# Mutating a minibinder against ferredoxin

The surface of ferredoxin covered by this 88-residue minibinder was made mostly of loops. It offered nonpolar isoleucine, proline and valine side chains, bordered by aspartates and exposed backbone.

Target sequence: MPKKSLPKIDNDTCIGCSACISACPVSVLEMDGDKAVLKDAAGCTSCGACVDSCPVSAIAMEDRDA

Starting binder: SMVELDVAAAIKKVFDAHVKDVEDNHGDLSDKDIDDIADDFADDLNDELDKVKKKYPNLSDEDRAMIDRDHRRAKKAFKKKGKKIINP

Predicted starting complex, target first:
């Protein structure tokens, strides 16, 4: 199966600010405790808005099985 | 909340500026240099966060704790990013 470009959040770098959740146009991210997580990989449009919104660059797009 | 968004924007402003400086000069930098730059980052971020605190004169204790937490975590994140840039 071809891979899909999905956000990967580095939990050690994430500061818990929720900016990426606000930036996601399809609402596929959520807070799990005080860290952001991808809750709906299938719904992700691979737009990269979350990467651009992160103030500490904790998010990168990674090709993986969706 | 508006205060959370303003804090994130302040962090991004200072973080992006210092990361760019590291990227432009990383061939000359050591891990100790990154630790020293992180101290400068934390000082610059404190100045930006003071502006956010002035914008919101009625901050709760919870909001103040969040700002302090985000400041501390942003410095840690900067050290990690800077050391990754110089040790790819």
């Amino acid at each position: 199966m071809p891979k899909k470009s999905l956000p990967k959040i580095d939990n050690d770098t994430c500061i818990g600010c929720s900016a990426c959740i606000s930036a996601c146009p399809v609402s596929v991210l959520e807070m799990d405790g005080d860290k952001a997580v991808l809750k709906d990989a299938a719904g992700c449009t691979s737009c990269g808005a979350c990467v651009d919104s992160c103030p500490v660059s904790a998010i990168a797009m990674e090709d993986r099985d969706a | 909340s508006m205060v959370e968004l303003d804090v994130a924007a302040a962090i991004k402003k200072v973080f992006d500026a210092h990361v760019k400086d590291v990227e432009d000069n990383h061939g000359d930098l050591s891990d100790k240099d990154i630790d020293d730059i992180a101290d400068d980052f934390a000082d610059d971020l404190n100045d930006e966060l003071d502006k956010v605190k002035k914008k919101y004169p009625n901050l709760s204790d919870e909001d103040r704790a969040m700002i302090d937490r985000d400041h501390r975590r942003a410095k840690k994140a900067f050290k990690k990013k800077g050391k990754k840039i110089i040790n790819p």

Binder helix 1 lay over target P55 and V56, while helix 3 reached target D10, I15, D34 and V56. All structures and binding outcomes here came from computation, not from measurement. Each step was compared with the baseline, the best design up to that point, and mutations are always in the binder.

## Helices 1 and 3 over target I15 and P55

Step 1 was A8F/A77L. A8, in helix 1, grazed target C17 and P55, and A77, in helix 3, packed on target V56. Applied to this binder, the pair yielded a far looser predicted complex. No reliable pose emerged. One or both alanines may have occupied spaces too tight for a large side chain.

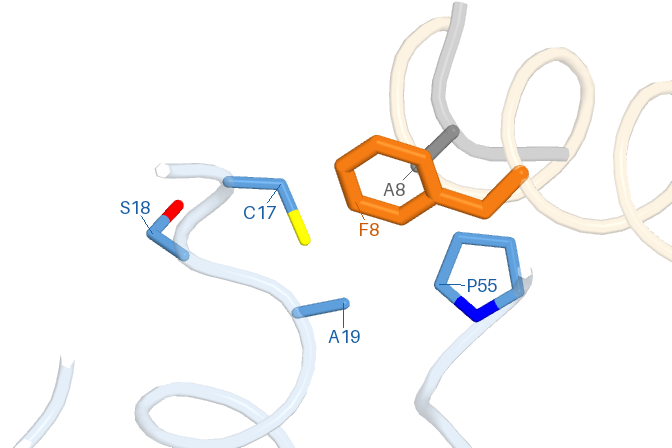
A8F near target C17, S18, A19 and P55, with the old side chain gray, the new one orange and target residues blue. Each close-up shows one of several predicted models, with close polar atoms joined by dashes; the text counts only contacts that most of the models share.

Step 2 was R73W, in helix 3. The arginine lay against target I15, hydrogen-bonded to its backbone and formed a salt bridge with target D34. Upon mutation, the complex was predicted to form about as readily, and the baseline stayed. Tryptophan kept only the packing on I15, and binder A77 left target V56. New contacts from the start of helix 1 to target A19 and S22 may have compensated.

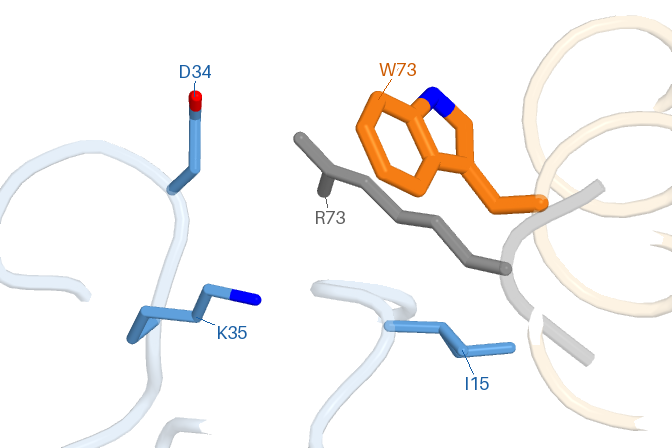
R73W with target I15, D34 and K35.

Step 3 was K12T, in helix 1. The lysine packed on target P55 and hydrogen-bonded to the backbone of target D52. Compared with the baseline, the mutation was predicted to reduce affinity. Threonine still met P55 but lost the hydrogen bond, probably because it was too short to reach.

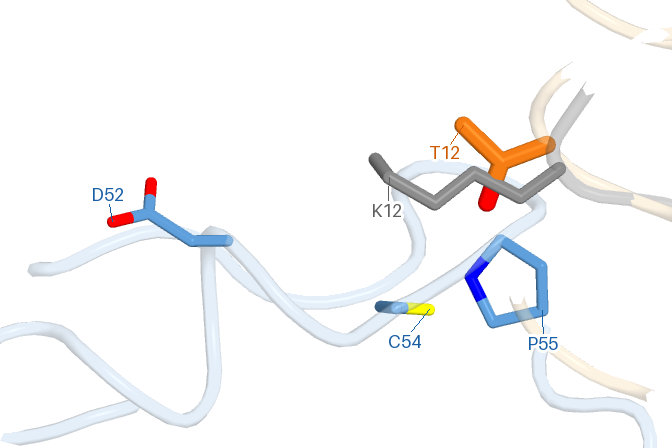
K12T with target D52, C54 and P55.

Step 4 was K81M, at a helix 3 lysine that only brushed target S57. With methionine in place, modelled binding was about the same, and the mutation was not kept. It skimmed target V56 and S57, apparently too lightly to matter.

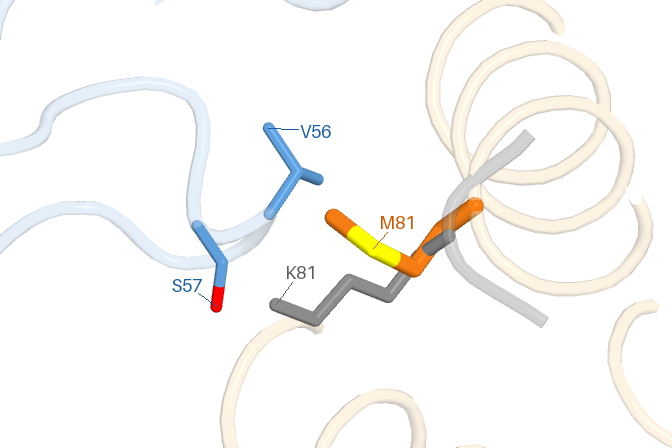
K81M with target V56 and S57.

Step 5 was F15G, removing a helix 1 ring that rested on target P55 and V56. With glycine swapped in, the design was predicted to bind much like the baseline, which was retained. Glycine made no lasting contact, and binder A77 lost target V56. As with R73W, binder S1, E4 and L5 engaged target S22 and A19, perhaps offsetting the loss.

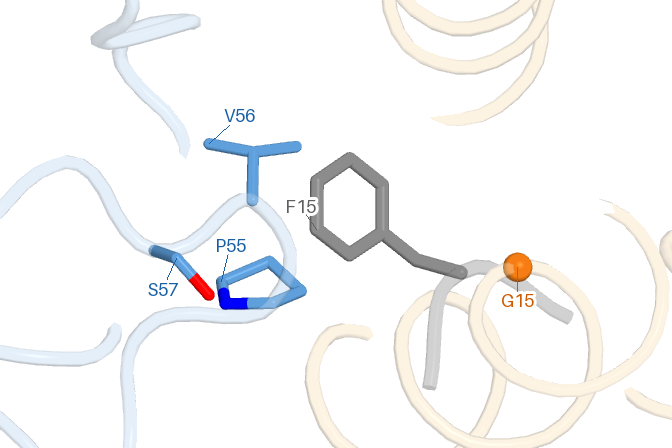
F15G with target P55, V56 and S57.

Step 6 was K12L/R69K. K12 held target P55 and the D52 backbone, while R69, in helix 3, grazed target I15 and G16. The pair left the design a weaker predicted binder. L12 kept only P55 and K69 brushed I15, though binder K80 gained a hydrogen bond to target T13. Leucine's inability to bond to D52 fitted the K12T result, but R69K could also have contributed.

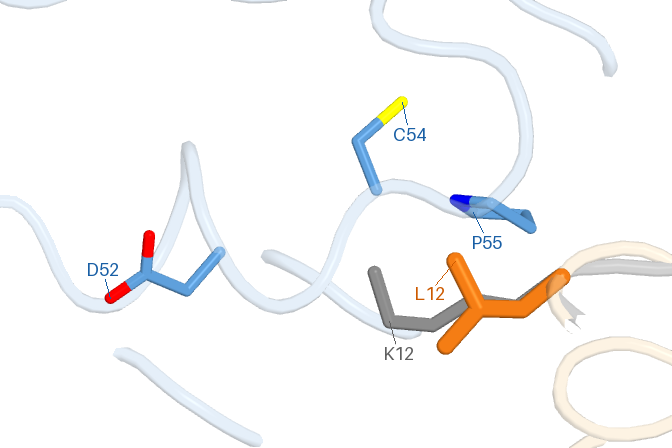
K12L with target D52, C54 and P55.

Step 7 was R69A, at the same arginine beside target I15 and G16. It yielded a looser binder in the prediction. Alanine had no persistent target contact. So slight a loss hardly explained the result, though the positive charge may have suited this acidic target.

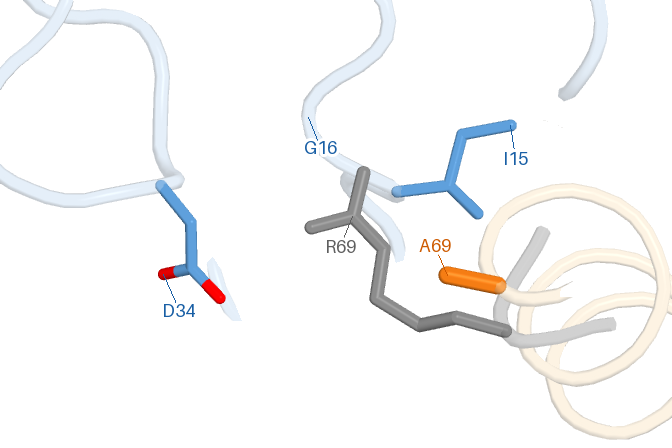
R69A with target I15, G16 and D34.

Step 8 was I11Y, at a helix 1 isoleucine packed on target P55. Upon mutation, the modelled complex formed far less readily. It had no dependable pose, suggesting that the space beside the proline could not take a long aromatic side chain.

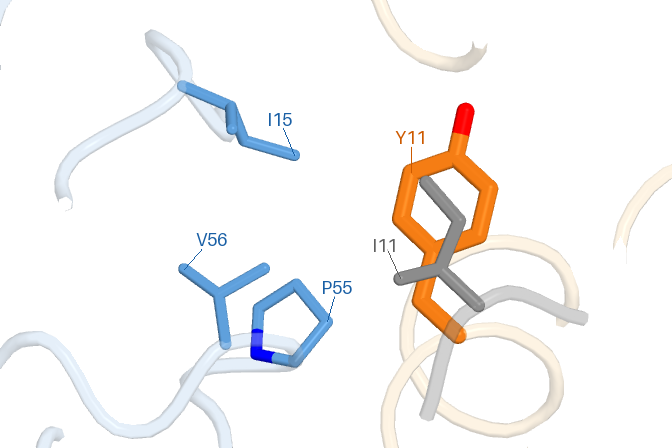
I11Y with target I15, P55 and V56.

Step 9 was K12V/D70K. K12 contacted target P55 and the D52 backbone, and D70, in helix 3, lightly touched target I15. The pair was predicted to reduce affinity sharply. No pose could be trusted. Valine cannot supply the lysine's hydrogen bond, but the effect of reversing the charge at position 70 could not be separated from this.

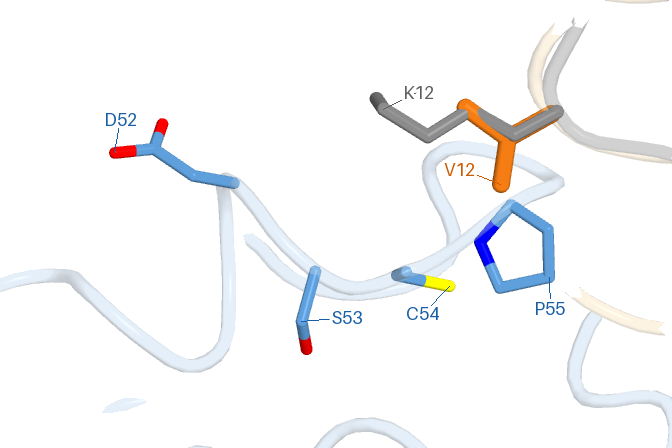
K12V, laid onto the earlier design's pose, with target D52, S53, C54 and P55.

## The side facing target I15 to S22

Step 10 was E4N, near the start of helix 1, where the glutamate had no steady target contact. With asparagine in place, predicted binding was stronger, and this became the baseline. N4 hydrogen-bonded to target S18, including its backbone, and to target S22, while binder L5 packed on target A19 and S22. A neutral amide that both donates and accepts hydrogen bonds plausibly suited these serines, and removing a negative charge may also have helped.

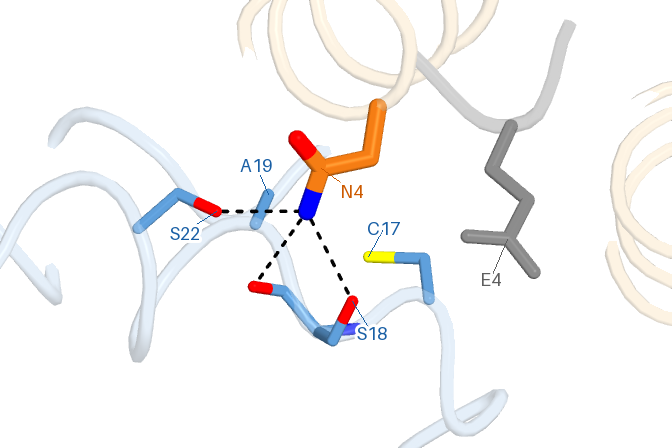
E4N with target C17, S18, A19 and S22.

Step 11 was D70L. In the new baseline, the aspartate lay against target C17. With leucine swapped in, the design ended up a stronger predicted binder and was carried forward. L70 packed on both target I15 and C17, probably a better match for that nonpolar patch than a carboxylate. Binder A8 settled on target C17, F15 regained target P55, and K12 recovered its bond to the target D52 backbone. N4 lost its hydrogen bonds, so those were evidently dispensable here.

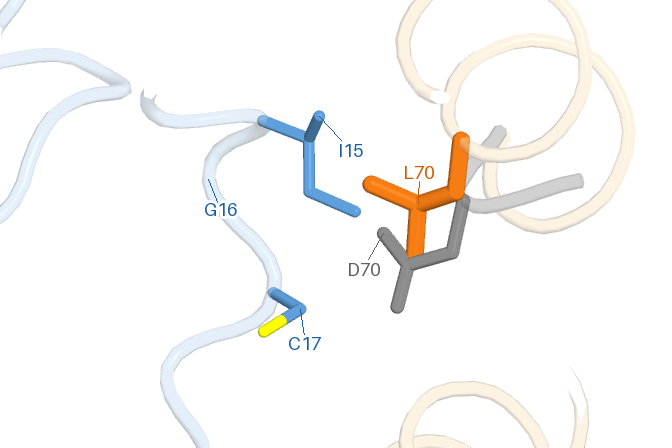
D70L with target I15, G16 and C17.

Step 12 was A74V, at a helix 3 alanine just touching target I15 and V56. It left the design a far weaker predicted binder. Valine packed on I15, but the helix 1 contacts just gained by A8, K12 and F15 disappeared. The added bulk probably propped the binder away from the target.

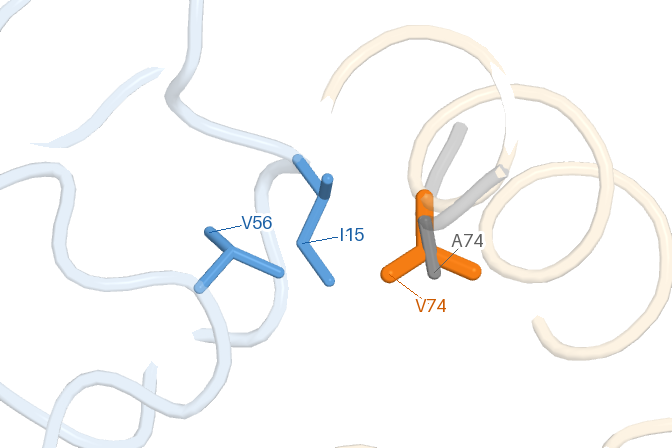
A74V with target I15 and V56.

## The rim at target D12, T13 and S57

Step 13 was V19K/K81V, in helices 1 and 3 respectively. Neither old residue had a steady target contact in this baseline. Together the mutations yielded a tighter predicted binder, and both were kept. K19 hydrogen-bonded to target S57, and V81 brushed target T13 and V56. Binder A77 gained packing on T13, while K80 traded its hydrogen bond to T13 for packing on target D12. Lysine's reach to the polar rim may have helped, but the step did not separate the two mutations.

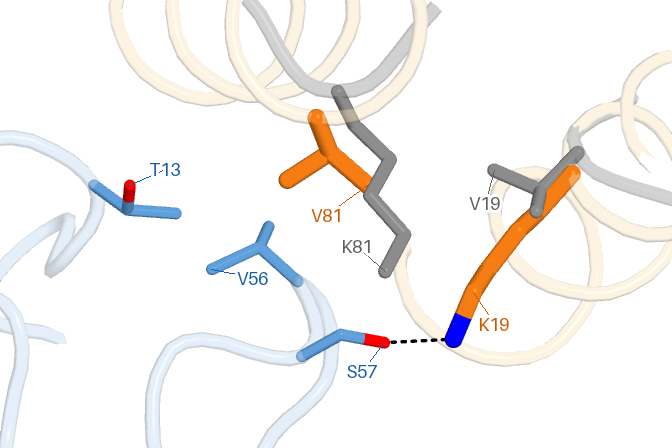
V19K/K81V with target T13, V56 and S57.

Step 14 was K80M, at a helix 3 lysine that packed on target D12 and formed a salt bridge with it. Upon mutation, the modelled complex formed about as readily, and lysine was retained. Methionine preserved the packing without the charge, suggesting that this salt bridge added little.

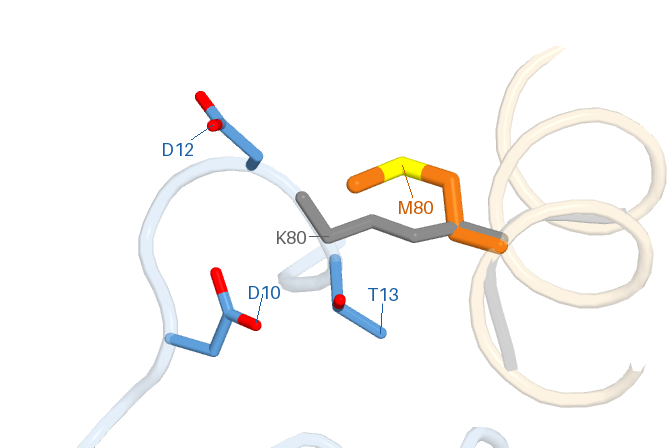
K80M with target D10, D12 and T13.

## Helix 3 across target I15 and V56

Step 15 was A74I/A77N. A74 grazed target I15 and V56, and A77 packed on target T13 and V56. The pair was predicted to reduce affinity greatly. Both new residues lay on I15 and binder R73 packed on target D34, but binder A8, K19 and L70 lost their contacts with target C17, S57 and I15 respectively. Crowding seemed likely, as with A74V, though either mutation could have displaced the binder.

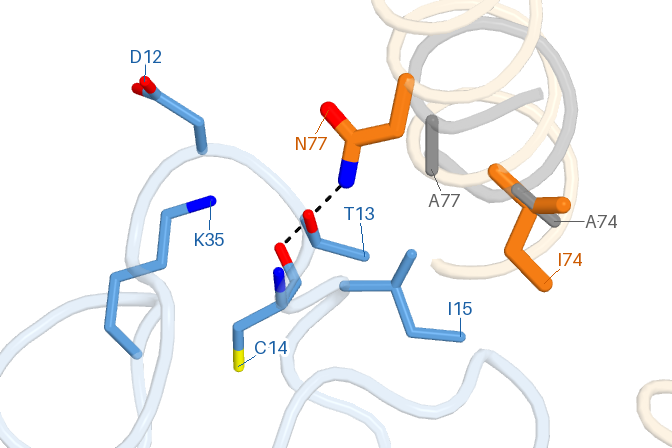
A74I/A77N, with the old binder laid onto the new pose, near target D12, T13, C14, I15 and K35.

Step 16 was L70P/A74F. L70 covered target I15 and C17, and A74 sat lightly against target I15 and V56. With both mutations in place, predicted binding was far weaker. No credible pose was found. Proline could have disrupted helix 3, and phenylalanine could have overfilled position 74.

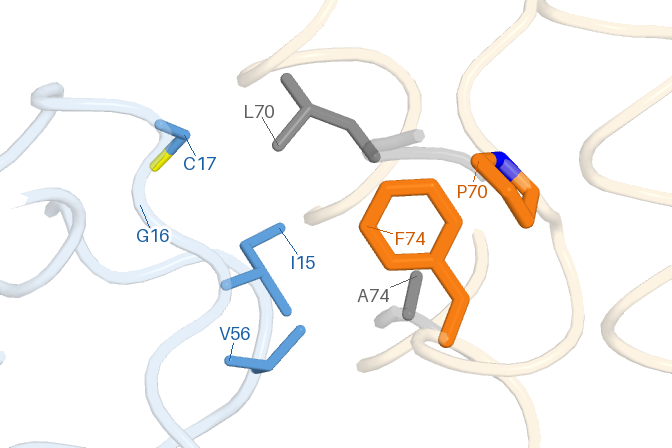
L70P/A74F, laid onto the earlier design's pose, with target I15, G16, C17 and V56.

## The flanks at target S57 and A19

Step 17 was K19D, at the lysine hydrogen-bonded to target S57. With aspartate swapped in, the design ended up a weaker predicted binder. D19 made no lasting contact, although binder L5 packed on target A19. The loss suggested that length, positive charge or both mattered at binder position 19.

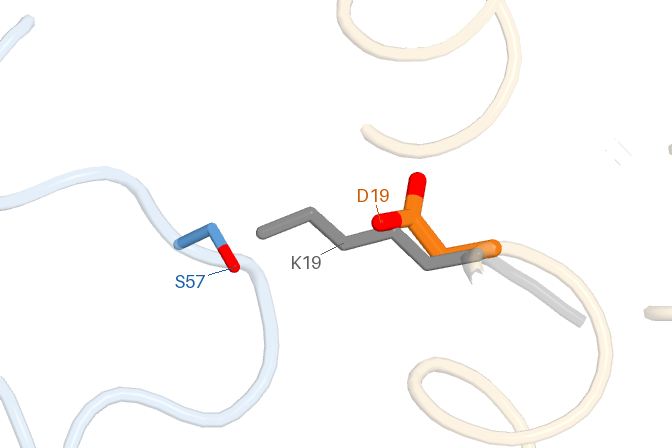
K19D with target S57.

Step 18 was L5I, at a helix 1 leucine that skimmed target A19 and S22. It left an equally good predicted binder and was not adopted. Isoleucine had no steady contact, and binder A8 came off target C17. Neither contact appeared essential.

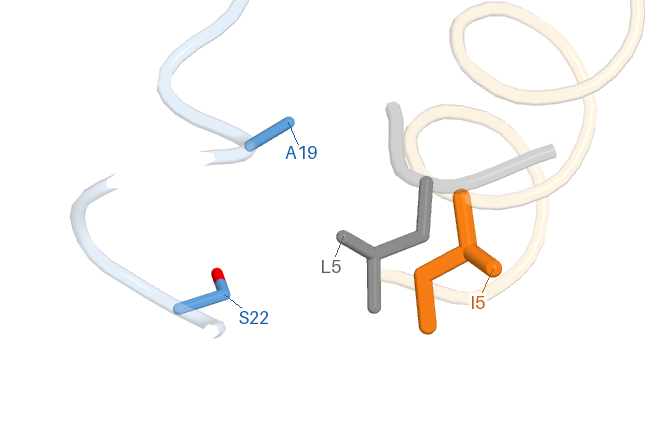
L5I with target A19 and S22.

Step 19 was L5M/A77Y. L5 brushed target A19 and S22, and A77 packed on target T13 and V56. The pair yielded a far looser predicted binder. M5 packed on A19 and S22, Y77 kept T13 and V56, and binder S1 and N4 gained hydrogen bonds to target S22, C17 and S18. However, binder A8 lost target C17, and K12 and K19 lost their hydrogen bonds. Tyrosine may have tilted the binder, although its effect was not isolated.

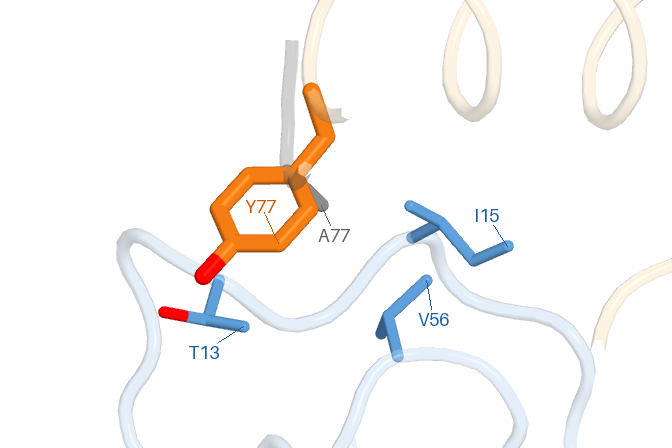
A77Y with target T13, I15 and V56.

## What the ferredoxin surface favored

The best design came from step 13 and carried E4N/V19K/D70L/K81V. It was predicted to bind far better than the start, with a confidently modelled interface.

Final binder: SMVNLDVAAAIKKVFDAHKKDVEDNHGDLSDKDIDDIADDFADDLNDELDKVKKKYPNLSDEDRAMIDRLHRRAKKAFKKVGKKIINP

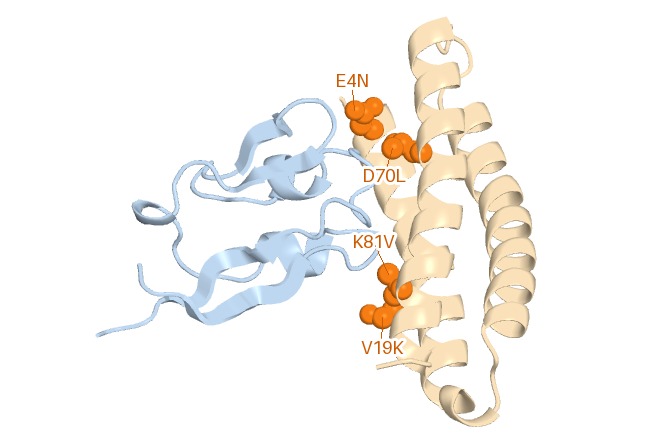
The whole final complex, with the target pale blue, the binder pale orange and side chains that differ from the start as orange spheres.

The predictions favored aliphatic side chains on the target's nonpolar loops, with binder L70 over target I15 and C17 and binder I11 on target P55. Around these they favored long, positive side chains: K12 reaching the target D52 backbone, K19 reaching target S57, and R69 despite its slight contact. Asparagine was preferred to glutamate at binder position 4, though its hydrogen bonds did not persist.

Binder F15, R73 and K80 also lined the interface, but each tolerated the replacement tried, as did L5. The predictions argued against shortening K12, placing an acid at position 19 or 70, and putting tyrosine at position 11. Most consistently, they favored keeping binder positions 74 and 77 small, and possibly position 8. Every variant that enlarged one of these alanines fared far worse, although only A74V was tested alone.